Interviewer: The target is an ArsR/SmtB family transcription factor from Thiolapillus sp.: MRDEHACVYYSINLTNNRADVEVRMSVGNFKKALFAQFARVAKALSNGHRLELLEFLVQSERSVDALAKLSGLSVANTSQHLQQLRQAGLVRSRKEGQKVIYRISGNDVPPLLNAVREVAERHLADVQQLIQSYLTVKDNLEPLPAEELL

The starting binder is a nanobody: QVQLVESGGGSVQAGGSLRLSCVASGDISSIKQFGWFRQAPGKEREGVAALITGGGSTYYADSVKGRFTVSLDNAKNTVYLQMNSLKPEDTALYYCAARDLILSLYSMKRFAAYWGQGTQVTVSA

Folding the sequences together gives this model.
Amino acid sequence: MRDEHACVYYSINLTNNRADVEVRMSVGNFKKALFAQFARVAKALSNGHRLELLEFLVQSERSVDALAKLSGLSVANTSQHLQQLRQAGLVRSRKEGQKVIYRISGNDVPPLLNAVREVAERHLADVQQLIQSYLTVKDNLEPLPAEELL
Amino acid sequence: QVQLVESGGGSVQAGGSLRLSCVASGDISSIKQFGWFRQAPGKEREGVAALITGGGSTYYADSVKGRFTVSLDNAKNTVYLQMNSLKPEDTALYYCAARDLILSLYSMKRFAAYWGQGTQVTVSA
Repeated sequence: MRDEHACVYYSINLTNNRADVEVRMSVGNFKKALFAQFARVAKALSNGHRLELLEFLVQSERSVDALAKLSGLSVANTSQHLQQLRQAGLVRSRKEGQKVIYRISGNDVPPLLNAVREVAERHLADVQQLIQSYLTVKDNLEPLPAEELL
Repeated sequence: QVQLVESGGGSVQAGGSLRLSCVASGDISSIKQFGWFRQAPGKEREGVAALITGGGSTYYADSVKGRFTVSLDNAKNTVYLQMNSLKPEDTALYYCAARDLILSLYSMKRFAAYWGQGTQVTVSA
């Protein structure tokens, strides 16, 4: 509404000083609360397991058991990570019979994950080498035998 | 093995539209990501758009956001790039790429497993 005018309002409304102080404090409190909510989302992303769970969910919705198998984590540990992602608004869940099915919360989650991926790939020194090493194994490229390296 | 064949390129005046197609064939069940790339004369190949299979999520280079749309027809195993509001700077050889891993467009340029031969798009002023 009038974010940049808190100080200006202060000088103009000396006769209604209490209301002006409350407006300025309210604006300042909203900004801090807003950034605390941004931080909740960022904190959920600050874990490699949770990033990997998001990548699986970008590909398709999945049960907790399927995510545990894909990630190599226990069902309990997977569920704890998924709860943190849900509390941050990054995933949603529903019951389907006895299963709990997770999915991304919206179409804005994949671009967010891609932005994290790209920043890491461009700016973290070892990430390109890690990608190369991973793809070498995945593509069944054989390392050179030791005798060929002579 | 996966083969990618692009088509739909051509010449168009600025402001016009084209739709590129990329037909994927072969052992395509493992593909997790398709990408469109382009290379203008004298420039490096750059990422244009990507699509993640299954969920259908997409992302774009800033230079084409709002003008280009990537989509997948699973029944035809065909990836499309709808290009609207074309500009002379969109003139390039356009390539389809695929990978069985989700990467950024930055890394997919280096690490894509499969590439098509490209289709030329020419946009005249």

Where do they meet?

Designer: On target helices, with the binder's CDR2 near Gln59, Pro110 and Asn114, and its CDR3 along the stretch from Arg117 to Asp139. Numbering is sequential along each chain, without an antibody scheme. All structures and binding outcomes here are computed predictions, not laboratory measurements.

Interviewer: Take binder leucine 103 to methionine, serine 104 to alanine and phenylalanine 111 to leucine. Should this variant bind worse?

Designer: Leu103 and Phe111 share target Ile131, Phe111 also covers Gln132 and Leu135, and Ser104 hydrogen-bonds to target Glu121. Yes, it is predicted to be far worse, with no reliable placement. Disturbing hydrophobic packing and a hydrogen bond together may be too much.

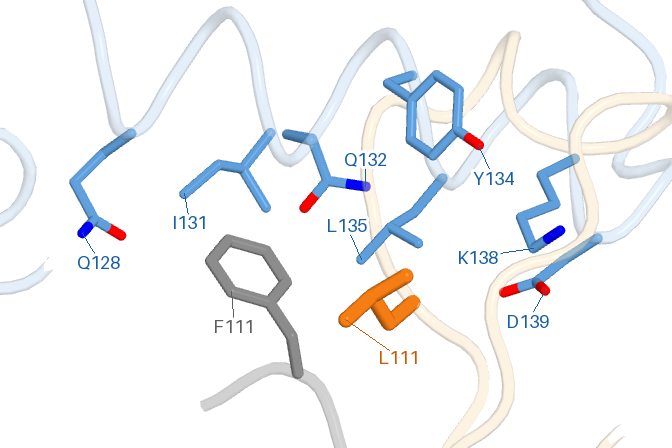
Phenylalanine 111 to leucine on the earlier pose near target Ile131 and Leu135, with the old side chain gray, the new orange and the target blue. In every panel, a dashed line is a polar contact in that particular model; the text follows the consensus of the predictions, so the two can differ.

Interviewer: Is binding preserved, improved or reduced by aspartate 100 to asparagine with tyrosine 106 to proline?

Designer: Asp100 sits near the like-charged target Asp139; Tyr106 lies against target Glu118, Glu121 and Arg122. Predicted binding is sharply reduced, with no trustworthy pose. Proline removes the ring and constrains the backbone, perhaps outweighing any relief of repulsion.

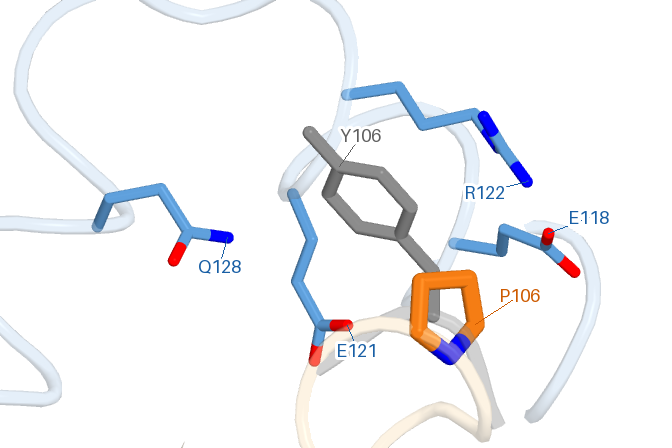
Tyrosine 106 to proline, overlaid on the earlier pose by target Glu118 and Arg122.

Interviewer: What do serine 57 to threonine, aspartate 100 to tryptophan and tyrosine 106 to tryptophan do to complex formation?

Designer: Ser57 touches target Pro110; the others sit as before. The complex is predicted to be strongly disfavoured, its arrangement uncertain. Two bulky indoles may be hard to accommodate.

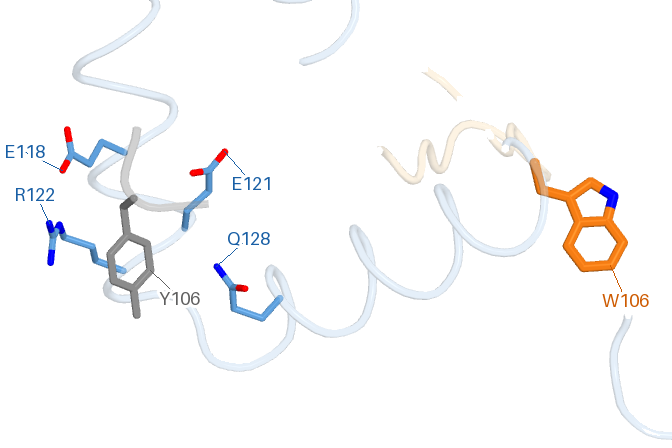
Tyrosine 106 to tryptophan, overlaid near target Glu121 and Arg122.

Interviewer: Aspartate 100 to arginine with arginine 110 to glycine: gain, loss or wash?

Designer: Asp100 neighbours target Asp139, and Arg110 hydrogen-bonds to target Gln128. A large predicted loss, without a dependable pose. Reversing the charge looks attractive, but target Lys138 is also nearby, and glycine cannot replace arginine's bond.

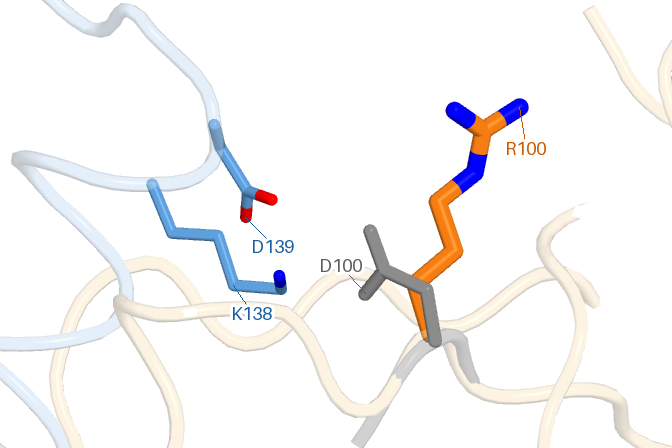
Aspartate 100 to arginine, overlaid beside target Lys138 and Asp139.

Interviewer: Should glycine 54 to serine, tyrosine 59 to histidine and arginine 110 to threonine weaken binding?

Designer: Gly54 grazes target Gln59, Tyr59 packs and hydrogen-bonds with target Asn114, and Arg110 reaches Gln128. Yes, greatly, in the prediction, and no clear pose emerges. The shorter histidine and threonine may fall short of their partners.

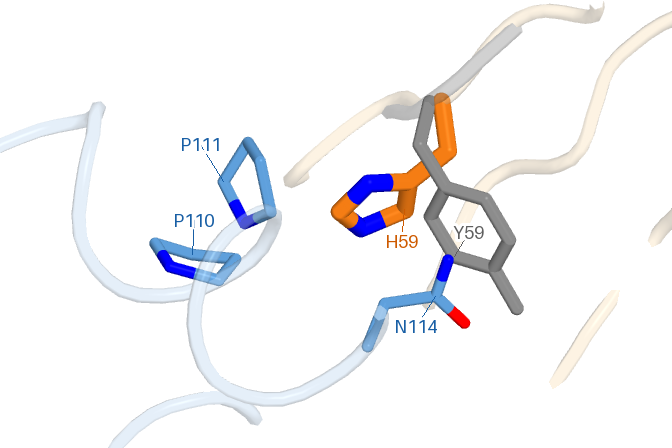
Tyrosine 59 to histidine, overlaid near target Asn114.

Interviewer: Does binding hold, rise or fall with serine 57 to proline and arginine 110 to phenylalanine?

Designer: The originals contact target Pro110 and Gln128, respectively. It is predicted to fall steeply, leaving the placement unresolved. Proline could distort CDR2, and phenylalanine offers glutamine no conventional hydrogen bond.

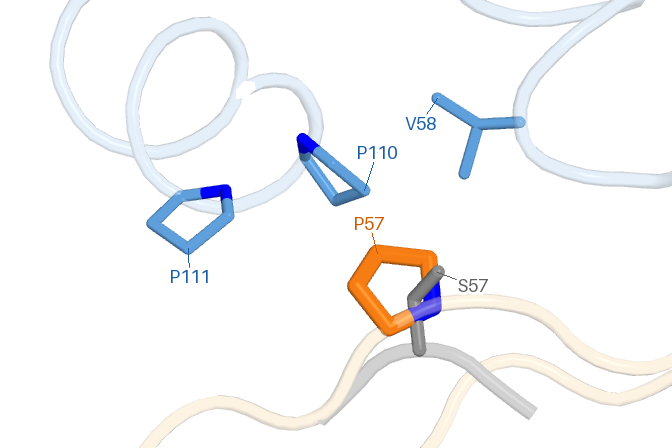
Serine 57 to proline, overlaid near target Val58 and Pro110.

Interviewer: Predict complex formation after isoleucine 52 to asparagine and serine 104 to glutamine.

Designer: Ile52 brushes target Val58 and Gln59; Ser104 nestles against target Arg117 and Glu118 while bonding to Glu121. Formation is predicted to be heavily disfavoured, with no settled geometry. Glutamine may overfill serine's niche, or asparagine may unsettle CDR2.

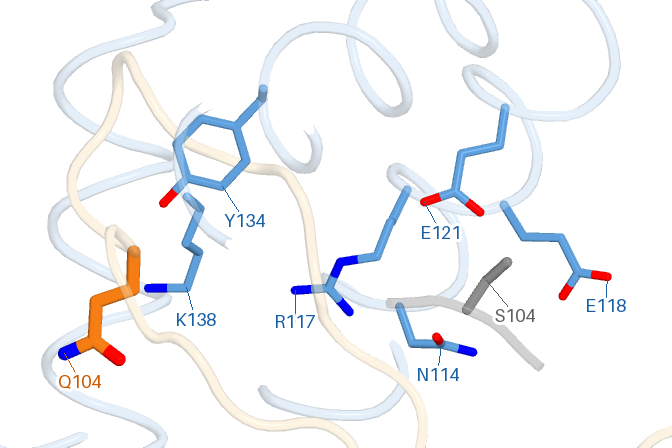
Serine 104 to glutamine, overlaid among target Arg117, Glu118 and Glu121.

Interviewer: Quick check on glycine 54 to alanine with arginine 110 to lysine: gain, loss or wash?

Designer: Gly54 hardly meets target Gln59, while Arg110 bonds to Gln128. A predicted gain, making this the incumbent, the best design so far. Ala54 now rests on Gln59, whereas Lys110 only skims Gln128. The added methyl plausibly helps, though neither edit is isolated.

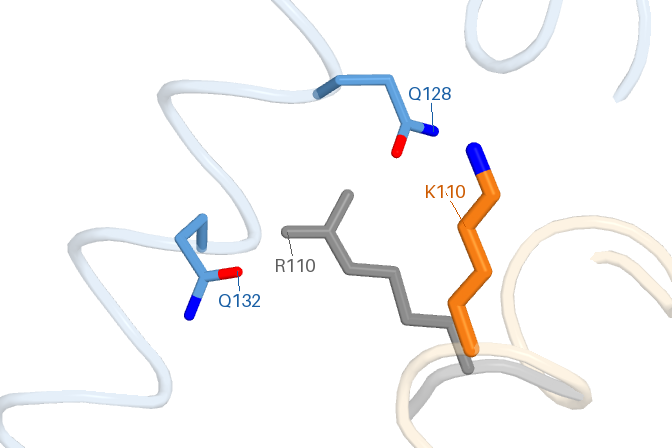
Arginine 110 to lysine beside target Gln128 and Gln132.

Interviewer: Should isoleucine 52 to histidine, leucine 101 to methionine and leucine 103 to proline bind worse than that incumbent?

Designer: Ile52 grazes target Gln59, Leu101 leans on target Tyr134, and Leu103 on Ile131. Yes, far worse is the prediction, with no credible pose. Proline may bend CDR3 away from this hydrophobic patch.

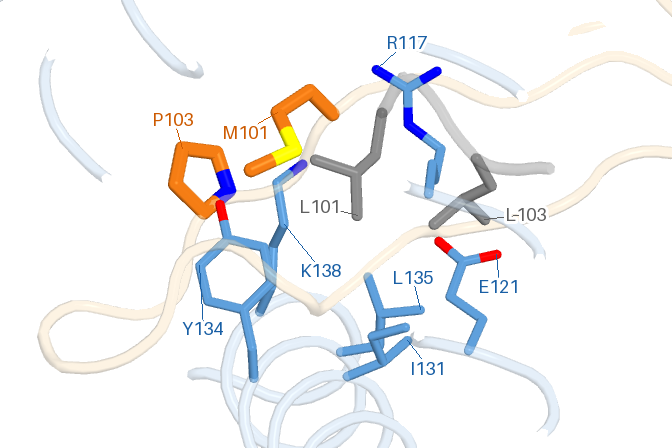
Leucine 103 to proline and leucine 101 to methionine, overlaid near target Ile131 and Tyr134.

Interviewer: With isoleucine 102 to alanine, leucine 103 to phenylalanine and lysine 110 to arginine, is binding preserved, improved or reduced?

Designer: Ile102 contacts target Glu55, Leu103 meets Ile131, and Lys110 skims Gln128. Much reduced, by prediction, and the docking is uncertain. Arginine was accommodated at the start, so suspicion falls on shrinking 102 and enlarging 103.

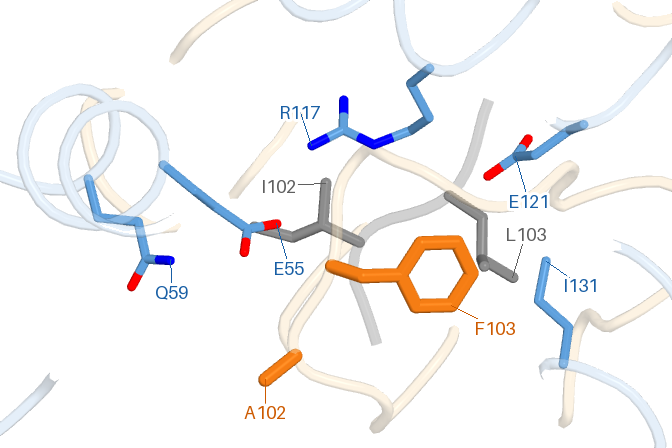
Leucine 103 to phenylalanine and isoleucine 102 to alanine, overlaid near target Ile131 and Glu55.

Interviewer: How does the complex fare with leucine 103 to alanine, serine 107 to alanine and phenylalanine 111 to valine?

Designer: Leu103 and Phe111 flank target Ile131; Ser107 hydrogen-bonds to target Glu121 and Gln128. It is predicted to be strongly disfavoured and cannot be placed reliably. Trimming both large side chains probably strips away hydrophobic packing.

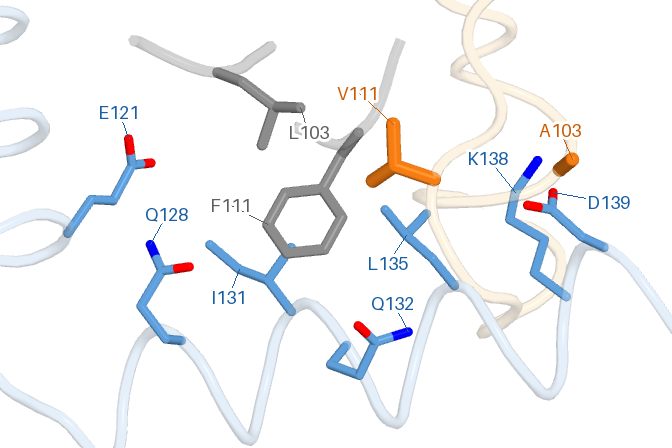
Phenylalanine 111 to valine and leucine 103 to alanine, overlaid near target Ile131 and Leu135.

Interviewer: Serine 57 to isoleucine, tyrosine 106 to phenylalanine and serine 107 to alanine: gain, loss or wash?

Designer: Ser57 now just brushes target Val58, Tyr106 lies on target Glu121 and Arg122, and Ser107 has its polar bonds. A predicted gain, and the new incumbent. Ile57 packs against Val58, Phe106 keeps the ring's contacts, and Ala107 rests on Glu121. The pose shifts, losing binder Gly55's backbone bond to target Gln59 and Ile102's contact with Glu55. Nonpolar packing apparently compensates, and Ser107's bonds seem dispensable.

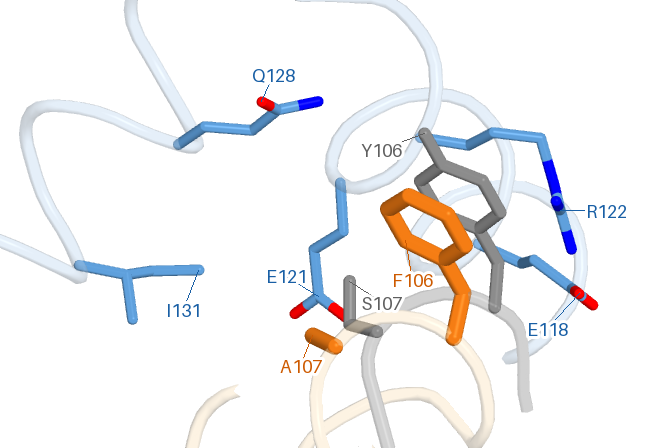
Tyrosine 106 to phenylalanine and serine 107 to alanine by target Glu121, Arg122 and Gln128.

Interviewer: Should serine 29 to phenylalanine with arginine 99 to isoleucine bind worse?

Designer: Ser29, in CDR1, has no steady contact; Arg99 packs against target Leu135 and forms a salt bridge with Asp139. No, about the same is predicted, so the incumbent stays. Phe29 remains unengaged and Ile99 scarcely reaches Leu135. In a shifted pose, binder Ile102, Phe106 and Lys110 gain contacts with target Glu55, Glu118 and Gln128, perhaps offsetting the lost bridge.

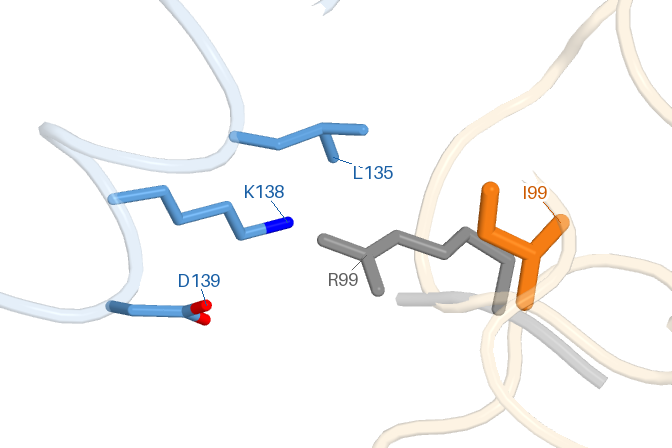
Arginine 99 to isoleucine near target Leu135 and Asp139.

Interviewer: Is binding kept, improved or reduced by phenylalanine 106 to tyrosine, lysine 109 to glycine and alanine 113 to serine?

Designer: Only Phe106 has steady contacts, with target Glu121 and Arg122. Predicted binding is greatly reduced. Yet Tyr106 keeps both, positions 109 and 113 stay unengaged, and binder Ile57 and Asp100 gain packing on target Pro110 and Lys138. The contacts don't explain this; glycine might loosen the loop.

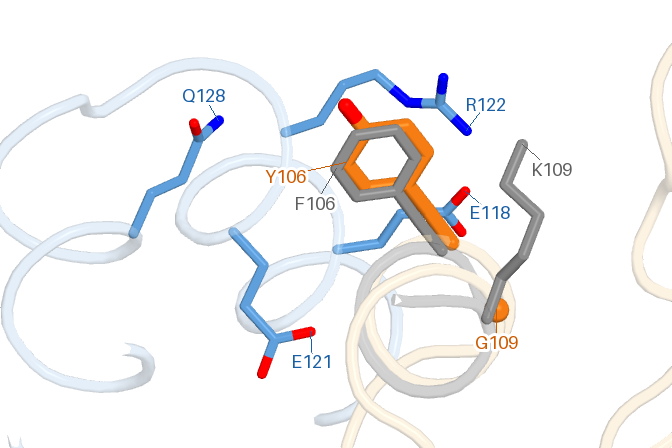
Phenylalanine 106 to tyrosine and lysine 109 to glycine, with target Glu121 and Arg122.

Interviewer: Predict complex formation for isoleucine 52 to leucine, arginine 99 to isoleucine and alanine 113 to serine.

Designer: Of these, only Arg99 steadily engages the target, at Leu135 and Asp139. Formation is predicted to be favoured, and this becomes the incumbent. Ile99 packs against Leu135, Ser113 grazes it, and Leu52 stays unengaged. Binder Asp100 gains a hydrogen bond to target Tyr134 and contact with Lys138; Ile102 regains Glu55, while Ser104 loses its packing on Arg117. The loop may seat better, but Ile99 brought no gain alongside Phe29, so credit goes to the combination.

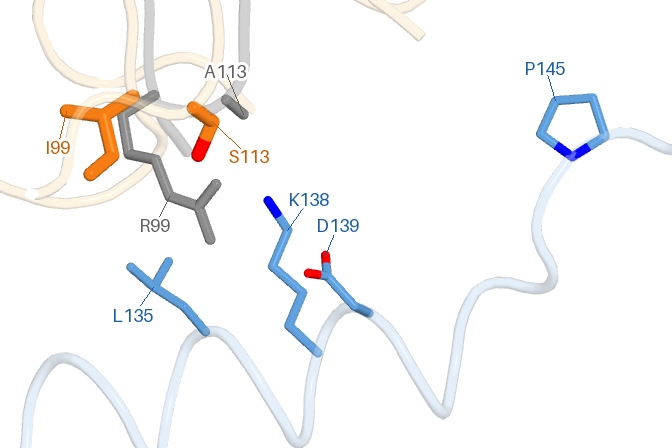
Arginine 99 to isoleucine and alanine 113 to serine near target Leu135 and Lys138.

Interviewer: Glycine 55 to serine with tyrosine 59 to alanine: gain, loss or wash?

Designer: Gly55 lightly touches target Gln59, and Tyr59 covers target Asn114. A large predicted loss, with no convincing pose. Alanine removes the ring, and serine may strain a turn suited to glycine.

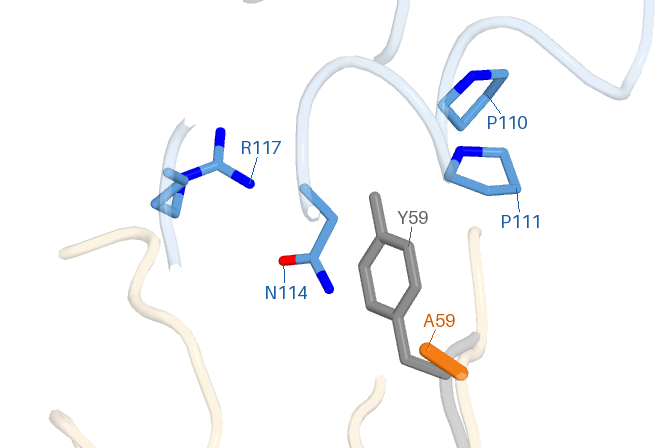
Tyrosine 59 to alanine, overlaid near target Asn114.

Interviewer: Should isoleucine 57 to arginine with leucine 101 to valine bind worse?

Designer: Ile57 sits on target Val58 and Pro110, and Leu101 on Tyr134. Yes, worse is predicted. Those contacts survive, Arg57 adds a hydrogen bond to target Asn107, and binder Ser104 regains Arg117, but Lys110 loses the bond it has in the incumbent to target Gln128. Arginine may suit this nonpolar spot poorly, or valine may cover Tyr134 less well.

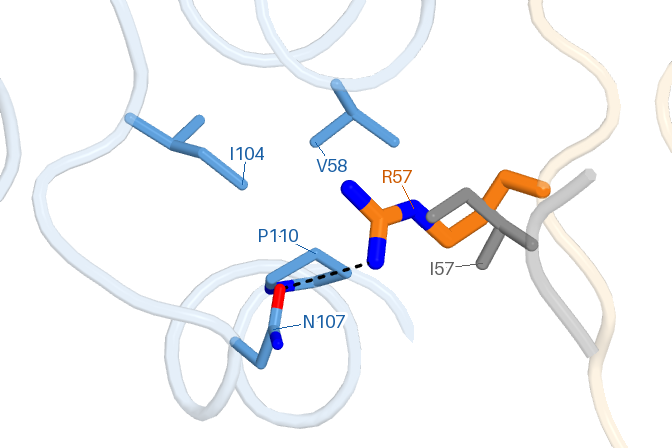
Isoleucine 57 to arginine among target Val58, Asn107 and Pro110.

Interviewer: Which design comes out best?

Designer: The incumbent carrying Leu52, Ala54, Ile57, Ile99, Phe106, Ala107, Lys110 and Ser113. It is predicted to bind far better than the start, with a confidently modelled interface: QVQLVESGGGSVQAGGSLRLSCVASGDISSIKQFGWFRQAPGKEREGVAALLTAGGITYYADSVKGRFTVSLDNAKNTVYLQMNSLKPEDTALYYCAAIDLILSLFAMKKFASYWGQGTQVTVSA

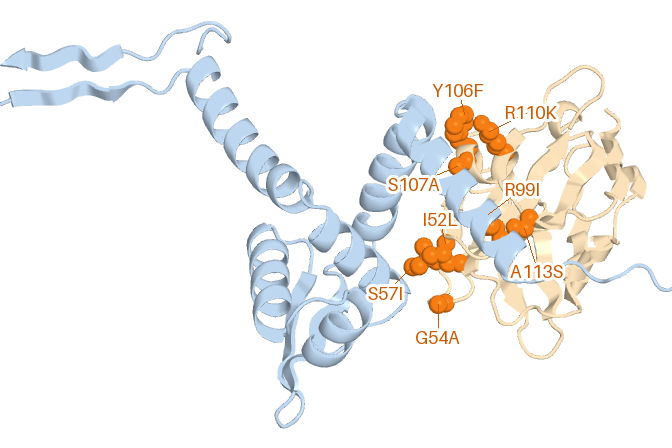
The final complex, target pale blue and binder pale orange, with changed side chains as orange spheres.

Interviewer: What does this target want from a binder?

Designer: The predictions favour a hydrophobic CDR3 face: binder Ile99, Leu101, Leu103 and Phe111 over target Ile131, Tyr134 and Leu135, with Ile102 against Glu55. Around target Glu121, they favour small Ser104 for hydrogen bonding, aromatic Phe106 and compact Ala107. Binder Asp100 pairs with target Lys138 and Tyr134, and Lys110 with Gln128. In CDR2, Ala54 meets target Gln59, Ile57 covers Val58 and Pro110, and Tyr59's ring lies on Asn114.

They argue against prolines in these contact loops, resizing Leu103 or Phe111, shrinking Tyr59, and replacing Ser104 or Asp100. Because every variant combines edits, those warnings about individual positions remain inferences.